# A minibinder against a fungal RanBD1 domain

A tryptophan ends the target's chain and marks one end of the binding site, a largely nonpolar surface of strands and loops. The target was a RanBD1 domain-containing protein from Agaricomycetes, and the binder was a 75-residue helical minibinder. All structures and binding effects described here came from computation on modelled interfaces, not from measurement.

Target sequence: MRVKKRQINPAYKVDTTTVVLTGEEDEETIHQVLGKLYVLLLPQNKWTERGTGQLRLNVRRFGGGGARLLMRKEAVLTVILDVTLFPGMKCFLAQDPRYIRFNAIEEGVTIHYSLRW

Starting binder: QEKSLTYSEVLAMFAFALKYLSFMKRYSKVKKKKEEEGEEGEEEEEEEVEEAEEELRFLLRQLINFYNRYFRSSQ

In silico complex, binder last:
Amino acid sequence: MRVKKRQINPAYKVDTTTVVLTGEEDEETIHQVLGKLYVLLLPQNKWTERGTGQLRLNVRRFGGGGARLLMRKEAVLTVILDVTLFPGMKCFLAQDPRYIRFNAIEEGVTIHYSLRW
Amino acid sequence: QEKSLTYSEVLAMFAFALKYLSFMKRYSKVKKKKEEEGEEGEEEEEEEVEEAEEELRFLLRQLINFYNRYFRSSQ
Repeated sequence: MRVKKRQINPAYKVDTTTVVLTGEEDEETIHQVLGKLYVLLLPQNKWTERGTGQLRLNVRRFGGGGARLLMRKEAVLTVILDVTLFPGMKCFLAQDPRYIRFNAIEEGVTIHYSLRW
Repeated sequence: QEKSLTYSEVLAMFAFALKYLSFMKRYSKVKKKKEEEGEEGEEEEEEEVEEAEEELRFLLRQLINFYNRYFRSSQ
């Protein structure tokens, strides 16, 4: 390991001295957009900011794995969204064209997300 | 009455949605830059804003056509 040094996250940095496994090594990002993620907190019924980062639509390179929405917070790279696509999943263009809403199911509970660009 | 999207339709929907958001982000930047600089490129930037709106309408039309193809074939 001479010159290729990776310190933190190899997915967006050119520092390769430390290999960081992101969990995306077997996936291909077919599109991505920088945005601000909100989640609807219940019972407060309040949209709460979760973070800003790249929302990636990832598809597994080999069949059987499916696709997911993955988002990491800028700088710290903490995963703030990891949602596998499923049949019937809902996605909406909001009245405000700067927002898109989508629902996920986590442990049997519907979670409402909103993304602002 | 409400038709459930197949997995492929969900994937295509999110692909278009992300492209739409990327477009809106570019559109917002062009408008902000135009207001700050006020350069001789204003006509080009105004045309770029109008092109961004046309591109948005085009993407929405593509999305509608995509869903019509998927949903109509199931009718």

The binder's first helix lay along the site, with Y7 near the target's L85–P87 stretch, F14 in a central pocket, and M24, K25 and S28 against that tryptophan, W117. Each round changed the running best, initially the starting binder, and was compared with it.

## The central pocket and its neighbours

Round 1 made F14→L and L18→S. Binder F14 had nestled among target L69, L85, M89, C91 and F102, while L18 had touched target L55 and L57 and met H31 with both packing and a backbone hydrogen bond. Predicted binding was reduced, and the variant could not be placed reliably. Both side chains shrank, probably leaving nonpolar surface uncovered.

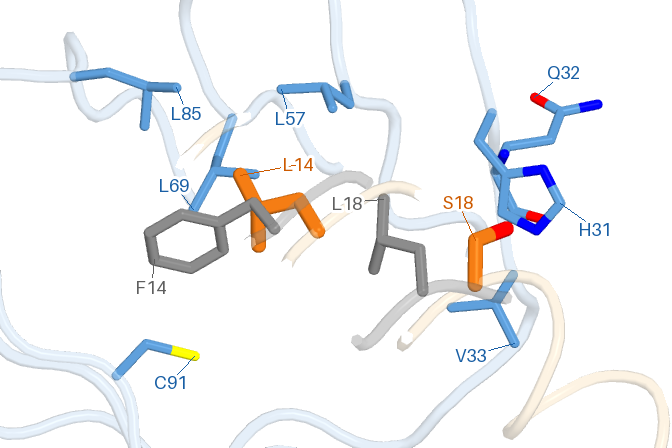
F14→L and L18→S, laid onto the earlier pose near target H31, L57, L69 and L85, with old side chains gray, new ones orange and target residues blue. Here and below, any dashes link polar atoms that lie close in one sampled model; a bond that most other predictions lack is treated as absent in the text.

Round 2 paired Y7→G with F14→Q. Binder Y7 had rested against target G66, A67, L85, F86 and P87 and hydrogen-bonded to the A67 backbone; F14 had filled the pocket. The calculation disfavored the pair and gave no dependable pose. Glycine offers no side chain, and glutamine brings a polar amide to greasy surroundings, so either could have been responsible.

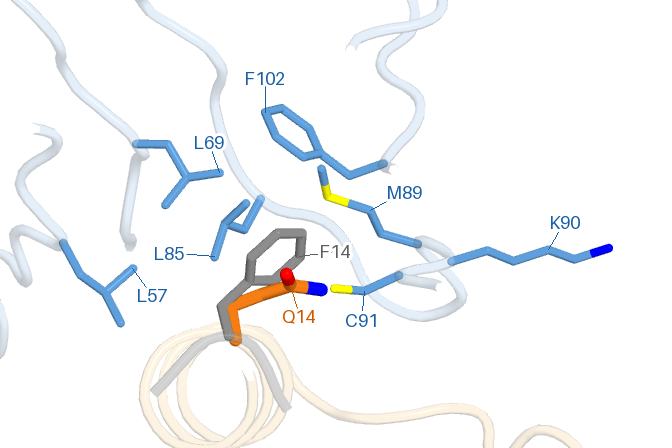
F14→Q among target L69, L85, M89, C91 and F102.

Round 3 combined F14→L in the pocket with K19→T, where the lysine had leaned on target H31. Predicted binding was weaker, and the binding mode was uncertain. The change shared with round 1 suggested that leucine filled the pocket less well than a ring, though it was never tested alone.

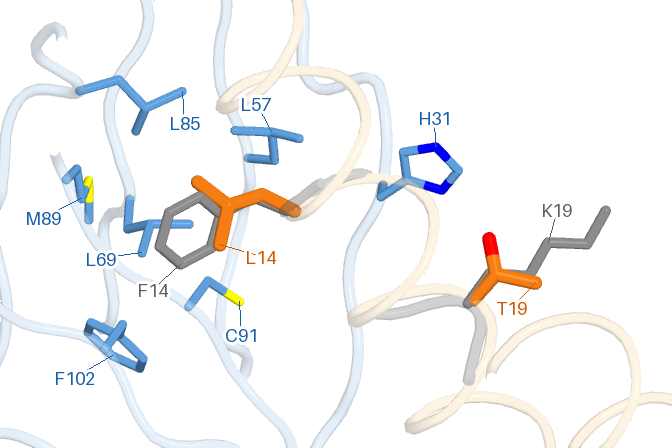
F14→L and K19→T near target H31, L69, L85 and F102.

Round 4 made Y7→F, removing the hydroxyl near target A67, and L21→R, replacing a leucine that had touched target V33 and I100. This reduced predicted binding and left the pose unresolved. A charge between two aliphatic side chains was a plausible cause, but its effect could not be separated from that of the lost hydroxyl. The starting binder remained the running best.

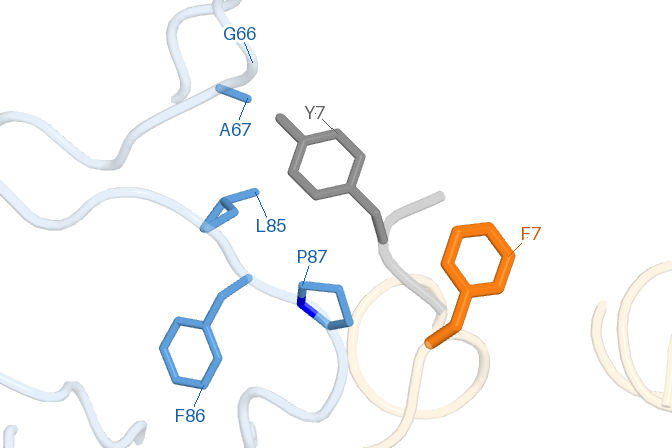
Y7→F, laid onto the earlier pose beside target A67, L85, F86 and P87.

## The H31 edge and the flanks of the site

Round 5 introduced A15→S and K19→R. Binder A15 had only grazed target H31 and L57, and K19 had lain against H31. Predicted binding improved, and the pair entered the running best. S15 and R19 made much the same contacts as their predecessors, so the contacts did not explain the gain.

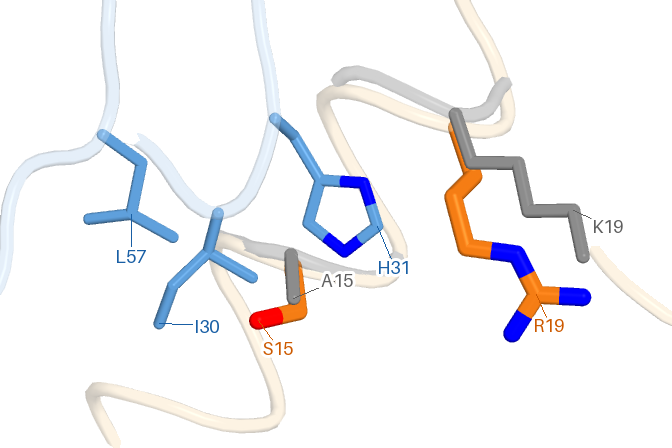
A15→S and K19→R beside target I30, H31 and L57.

Round 6 tried L5→Y and A17→K. Binder L5 had formed a backbone-to-backbone hydrogen bond with target G88, and A17 had sat just within reach of target C91 and I100. Predicted binding was much weaker, with no trustworthy pose. A backbone bond need not depend on the side chain, whereas lysine may have been too long and charged for the alanine's space; neither change was isolated.

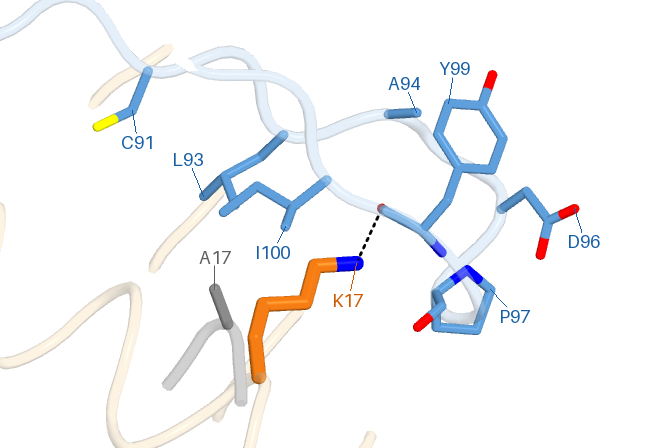
A17→K near target C91, L93 and I100.

Round 7 made K25→R and, in the second helix, L60→K. Binder K25 had rested on target W117, and L60 had brushed target L93. The calculation favored this variant, which became the running best. R25 kept the tryptophan contact, lay against target L34 and hydrogen-bonded to its backbone, while K60 settled against L93. Arginine's flat, bond-donating tip suits an aromatic ring beside exposed backbone, though either change could have supplied the gain.

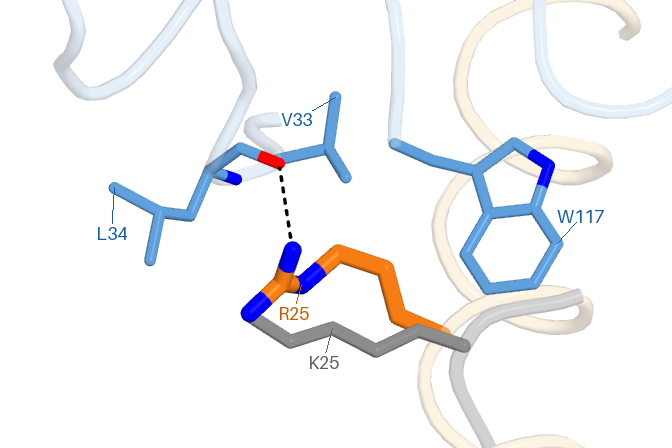
K25→R beside target V33, L34 and W117.

Round 8 brought together T6→M, S15→R, L18→R and R19→K. Binder T6 had been marginally in contact with target P87, and S15 with target I30, H31 and L57. L18 had covered target H31, L55 and L57, and R19 had touched H31. Predicted binding fell sharply, and no reliable complex emerged. Two bulky cations facing a leucine-rich patch may have been hard to accommodate.

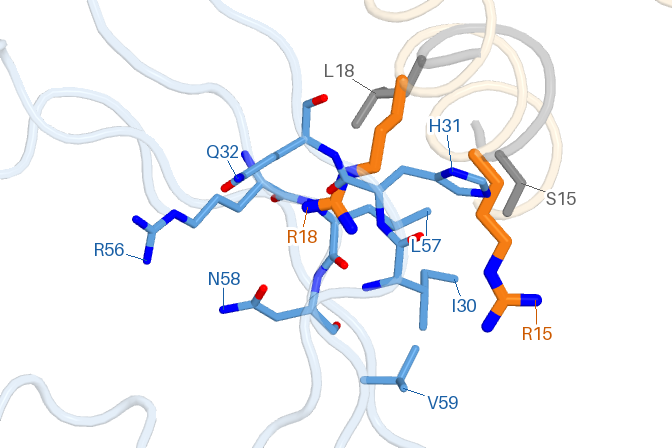
L18→R and S15→R, laid onto the earlier pose near target I30, H31, R56 and L57.

## The L85–G88 stretch and the pocket beside it

Round 9 combined L5→Y with Y7→E. Binder L5 had held the backbone bond to target G88, and Y7 had touched target L85, F86 and P87 while bonding to the G65 and A67 backbones. Predicted binding was greatly reduced. Y5 preserved its bond, but E7 only skimmed P87. Binder V10 also lost target P87, L18 lost target L57, and S22 lost its bond to the target's Q32 backbone. Glutamate probably suited this nonpolar patch poorly, letting the helix shift.

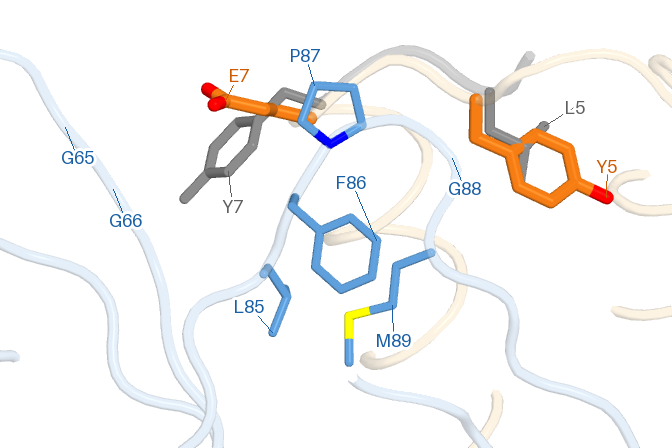
Y7→E and L5→Y near target L85, F86, P87 and G88.

Round 10 made Y7→G and F14→Y, changing the residue against target L85–P87 and the ring in the central pocket. The result was weaker predicted binding. G7 retained only a faint contact with P87. Y14 kept the pocket contacts, added target L57 and hydrogen-bonded to the target's K90 backbone. Binder M24 gained target P97, while S22 lost its bond to target Q32. Since the pocket stayed occupied, the empty space at position 7 seemed the likelier cause.

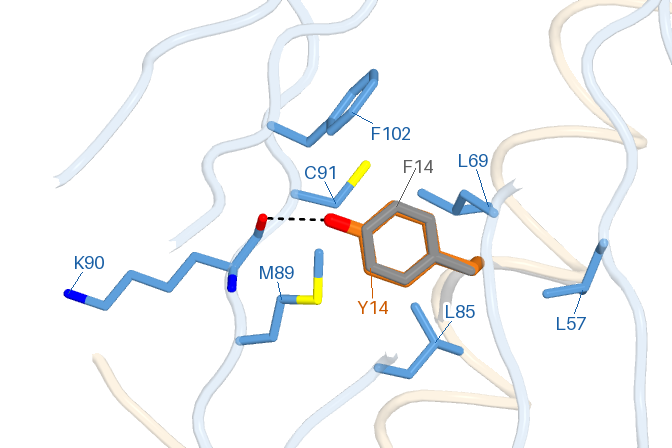
F14→Y among target L57, L69, M89, K90 and F102.

## The second helix and the ends of the first

Round 11 changed the second helix with A52→I and Y67→E. Binder A52 had made no lasting target contact, and Y67 had lain against target F92. Predicted binding was stronger, and both changes were carried forward. I52 stayed clear of the target, E67 still touched F92, and binder S22 lost its bond to target Q32. These contacts offered no explanation for the improvement.

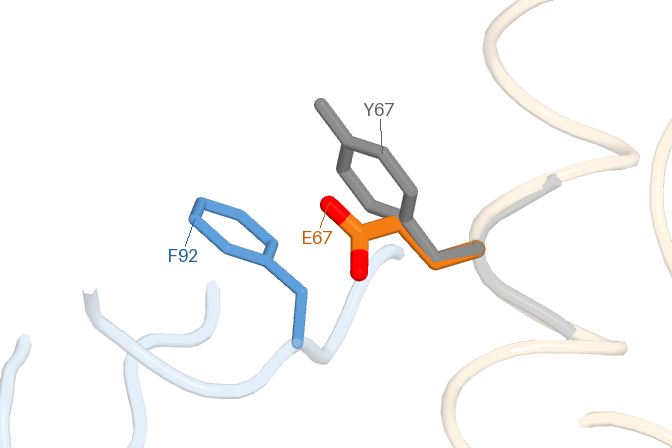
Y67→E beside target F92.

Round 12 made Y7→L, V10→H, S15→D and M24→L. Binder Y7 had touched target G66 and L85–P87 and bonded to the A67 backbone, and V10 had sat against target L85, P87 and M89. S15 had grazed target H31 and L57, and M24 had touched target W117. The calculation strongly disfavored the set and could not settle on a pose. A larger, polar histidine in the valine's nonpolar niche was one possible cause, and an aspartate near L57 was another.

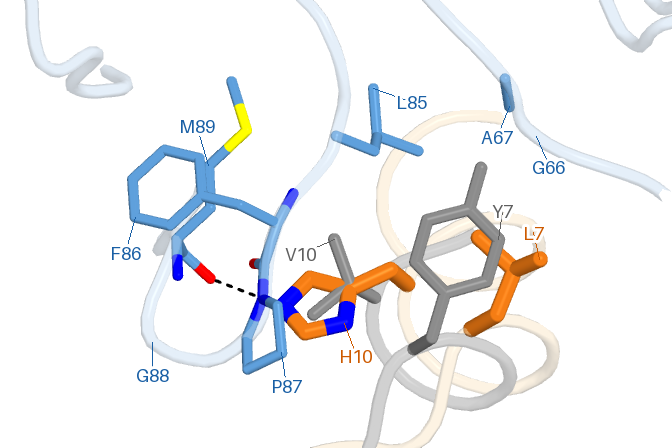
V10→H and Y7→L near target L85, F86, P87 and M89.

Round 13 combined Y7→L with S28→A, E45→L and Y70→Q. Binder Y7 had the contacts just described, S28 had touched target W117, and E45 had no persistent partner on the target. Y70 had lain along target K90 and bonded to the M89 and C91 backbones. Predicted binding improved, making this the running best. L7 covered target L85 and F86, A28 stayed against W117, Q70 stayed against K90, and L45 remained out of contact. No single change could be credited, but the hydrogen bonds of both tyrosines proved dispensable in this combination. Y7→L alone was therefore unlikely to explain round 12.

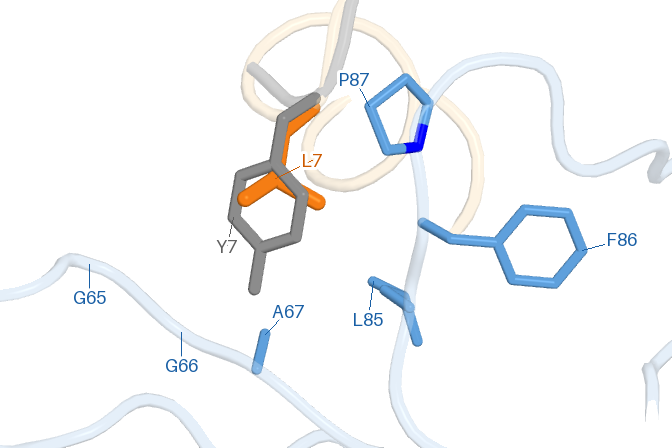
Y7→L beside target A67, L85, F86 and P87.

## Along the first helix, from V59 to W117

Round 14 tried L11→T and E53→K. Binder L11 had touched target L57, V59 and L85, while E53 had no stable target contact. Predicted binding was essentially unchanged, and the running best stood. T11 kept only L57, K53 stayed out of contact, and binder A17 came against target I100. That new contact may have offset some of the lost packing.

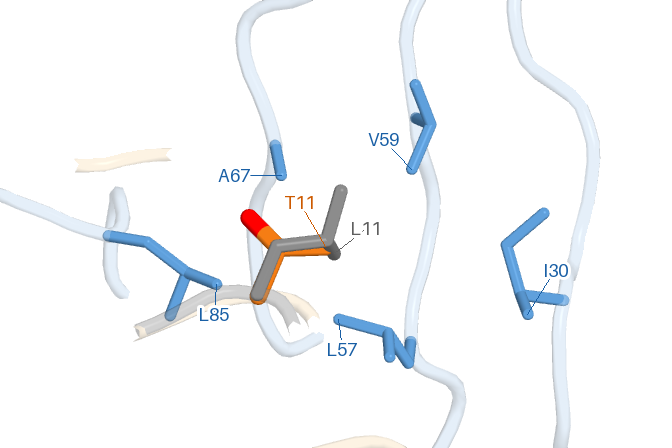
L11→T near target L57, V59 and L85.

Round 15 made M13→V, F14→K, L18→Y and R19→K. Binder M13 had touched target C91, and F14 had filled the pocket, by now including target L57. L18 had met target H31, V33 and L55, and R19 had leaned on H31. Predicted binding was far weaker, and the variant's placement was unreliable. Burying a lysine in the pocket would be costly, although the other changes may have contributed.

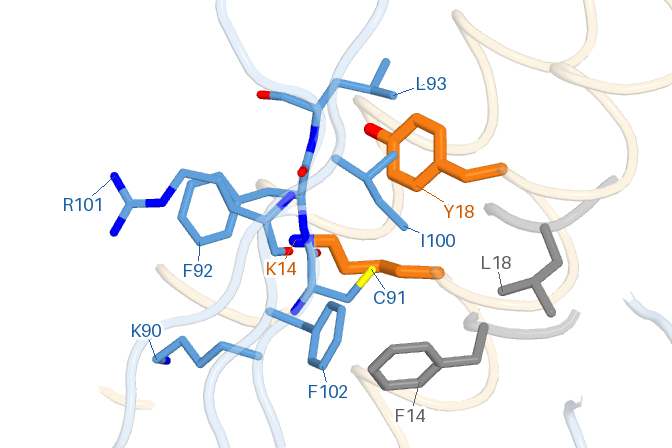
F14→K and L18→Y, laid onto the earlier pose, with target C91, F92, I100 and F102.

Round 16 paired M24→Q with E40→G. Binder M24 had rested on target W117, and E40 lay in a loop with no regular target contact. The changes left predicted binding about level and were not kept. Q24 still touched W117, G40 remained out of contact, and binder L21 gained target Y99. Glutamine, similar in length to methionine, could apparently serve at this edge.

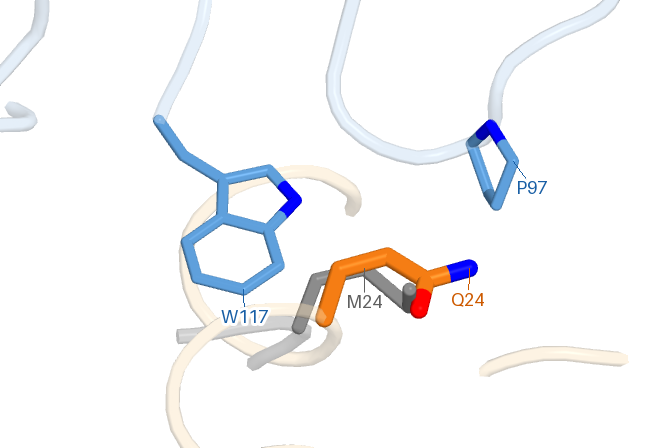
M24→Q beside target P97 and W117.

## What the target wants

The best design overall came from round 13. It carried Y7→L, A15→S, K19→R, K25→R, S28→A, E45→L, A52→I, L60→K, Y67→E and Y70→Q. Its interface was modelled with confidence, and its predicted binding was much stronger than the starting binder's.

Final binder: QEKSLTLSEVLAMFSFALRYLSFMRRYAKVKKKKEEEGEEGEEELEEEVEEIEEELRFLKRQLINFENRQFRSSQ

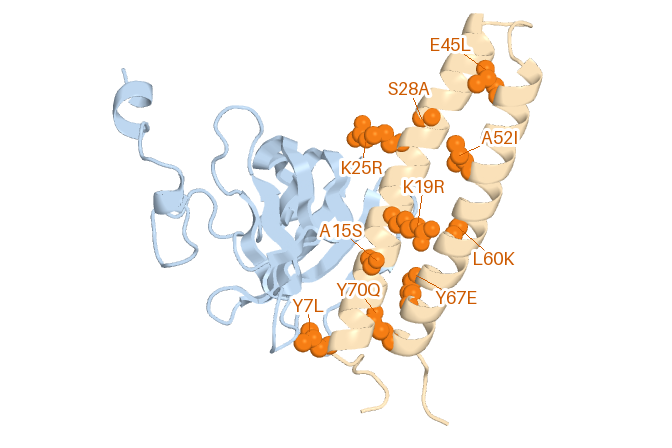
The final complex, with the target pale blue, the binder pale orange and side chains that differ from the start as orange spheres.

Because changes always came in groups, the preferences at individual positions were inferences. The predictions favored a nonpolar face on the first helix, centred on binder F14 among target L57, L69, L85, M89, C91 and F102. Every variant that replaced F14 was disfavored, although tyrosine did fit the modelled pocket. Binder L7, V10 and M13 covered target L85, F86, M89 and C91 on one side, while L18 and L21 covered target V33, L55, I100 and L115 on the other. Binder L5 added a backbone bond to target G88.

At the edges, the favored design used polar side chains. Binder S15 hydrogen-bonded to target H31 with R19 alongside, and R25 joined the target's W117 ring to its L34 backbone. In the second helix, K60, E67 and Q70 lay against target L93, F92 and K90. Positions 11 and 24 appeared to tolerate threonine and glutamine, respectively.

The predictions favored keeping an aromatic ring at binder position 14, hydrophobic bulk at 7, aliphatic residues at 10, 18 and 21, and small side chains at 15 and 17. They argued against glycine at 7 and against charge at any of these positions.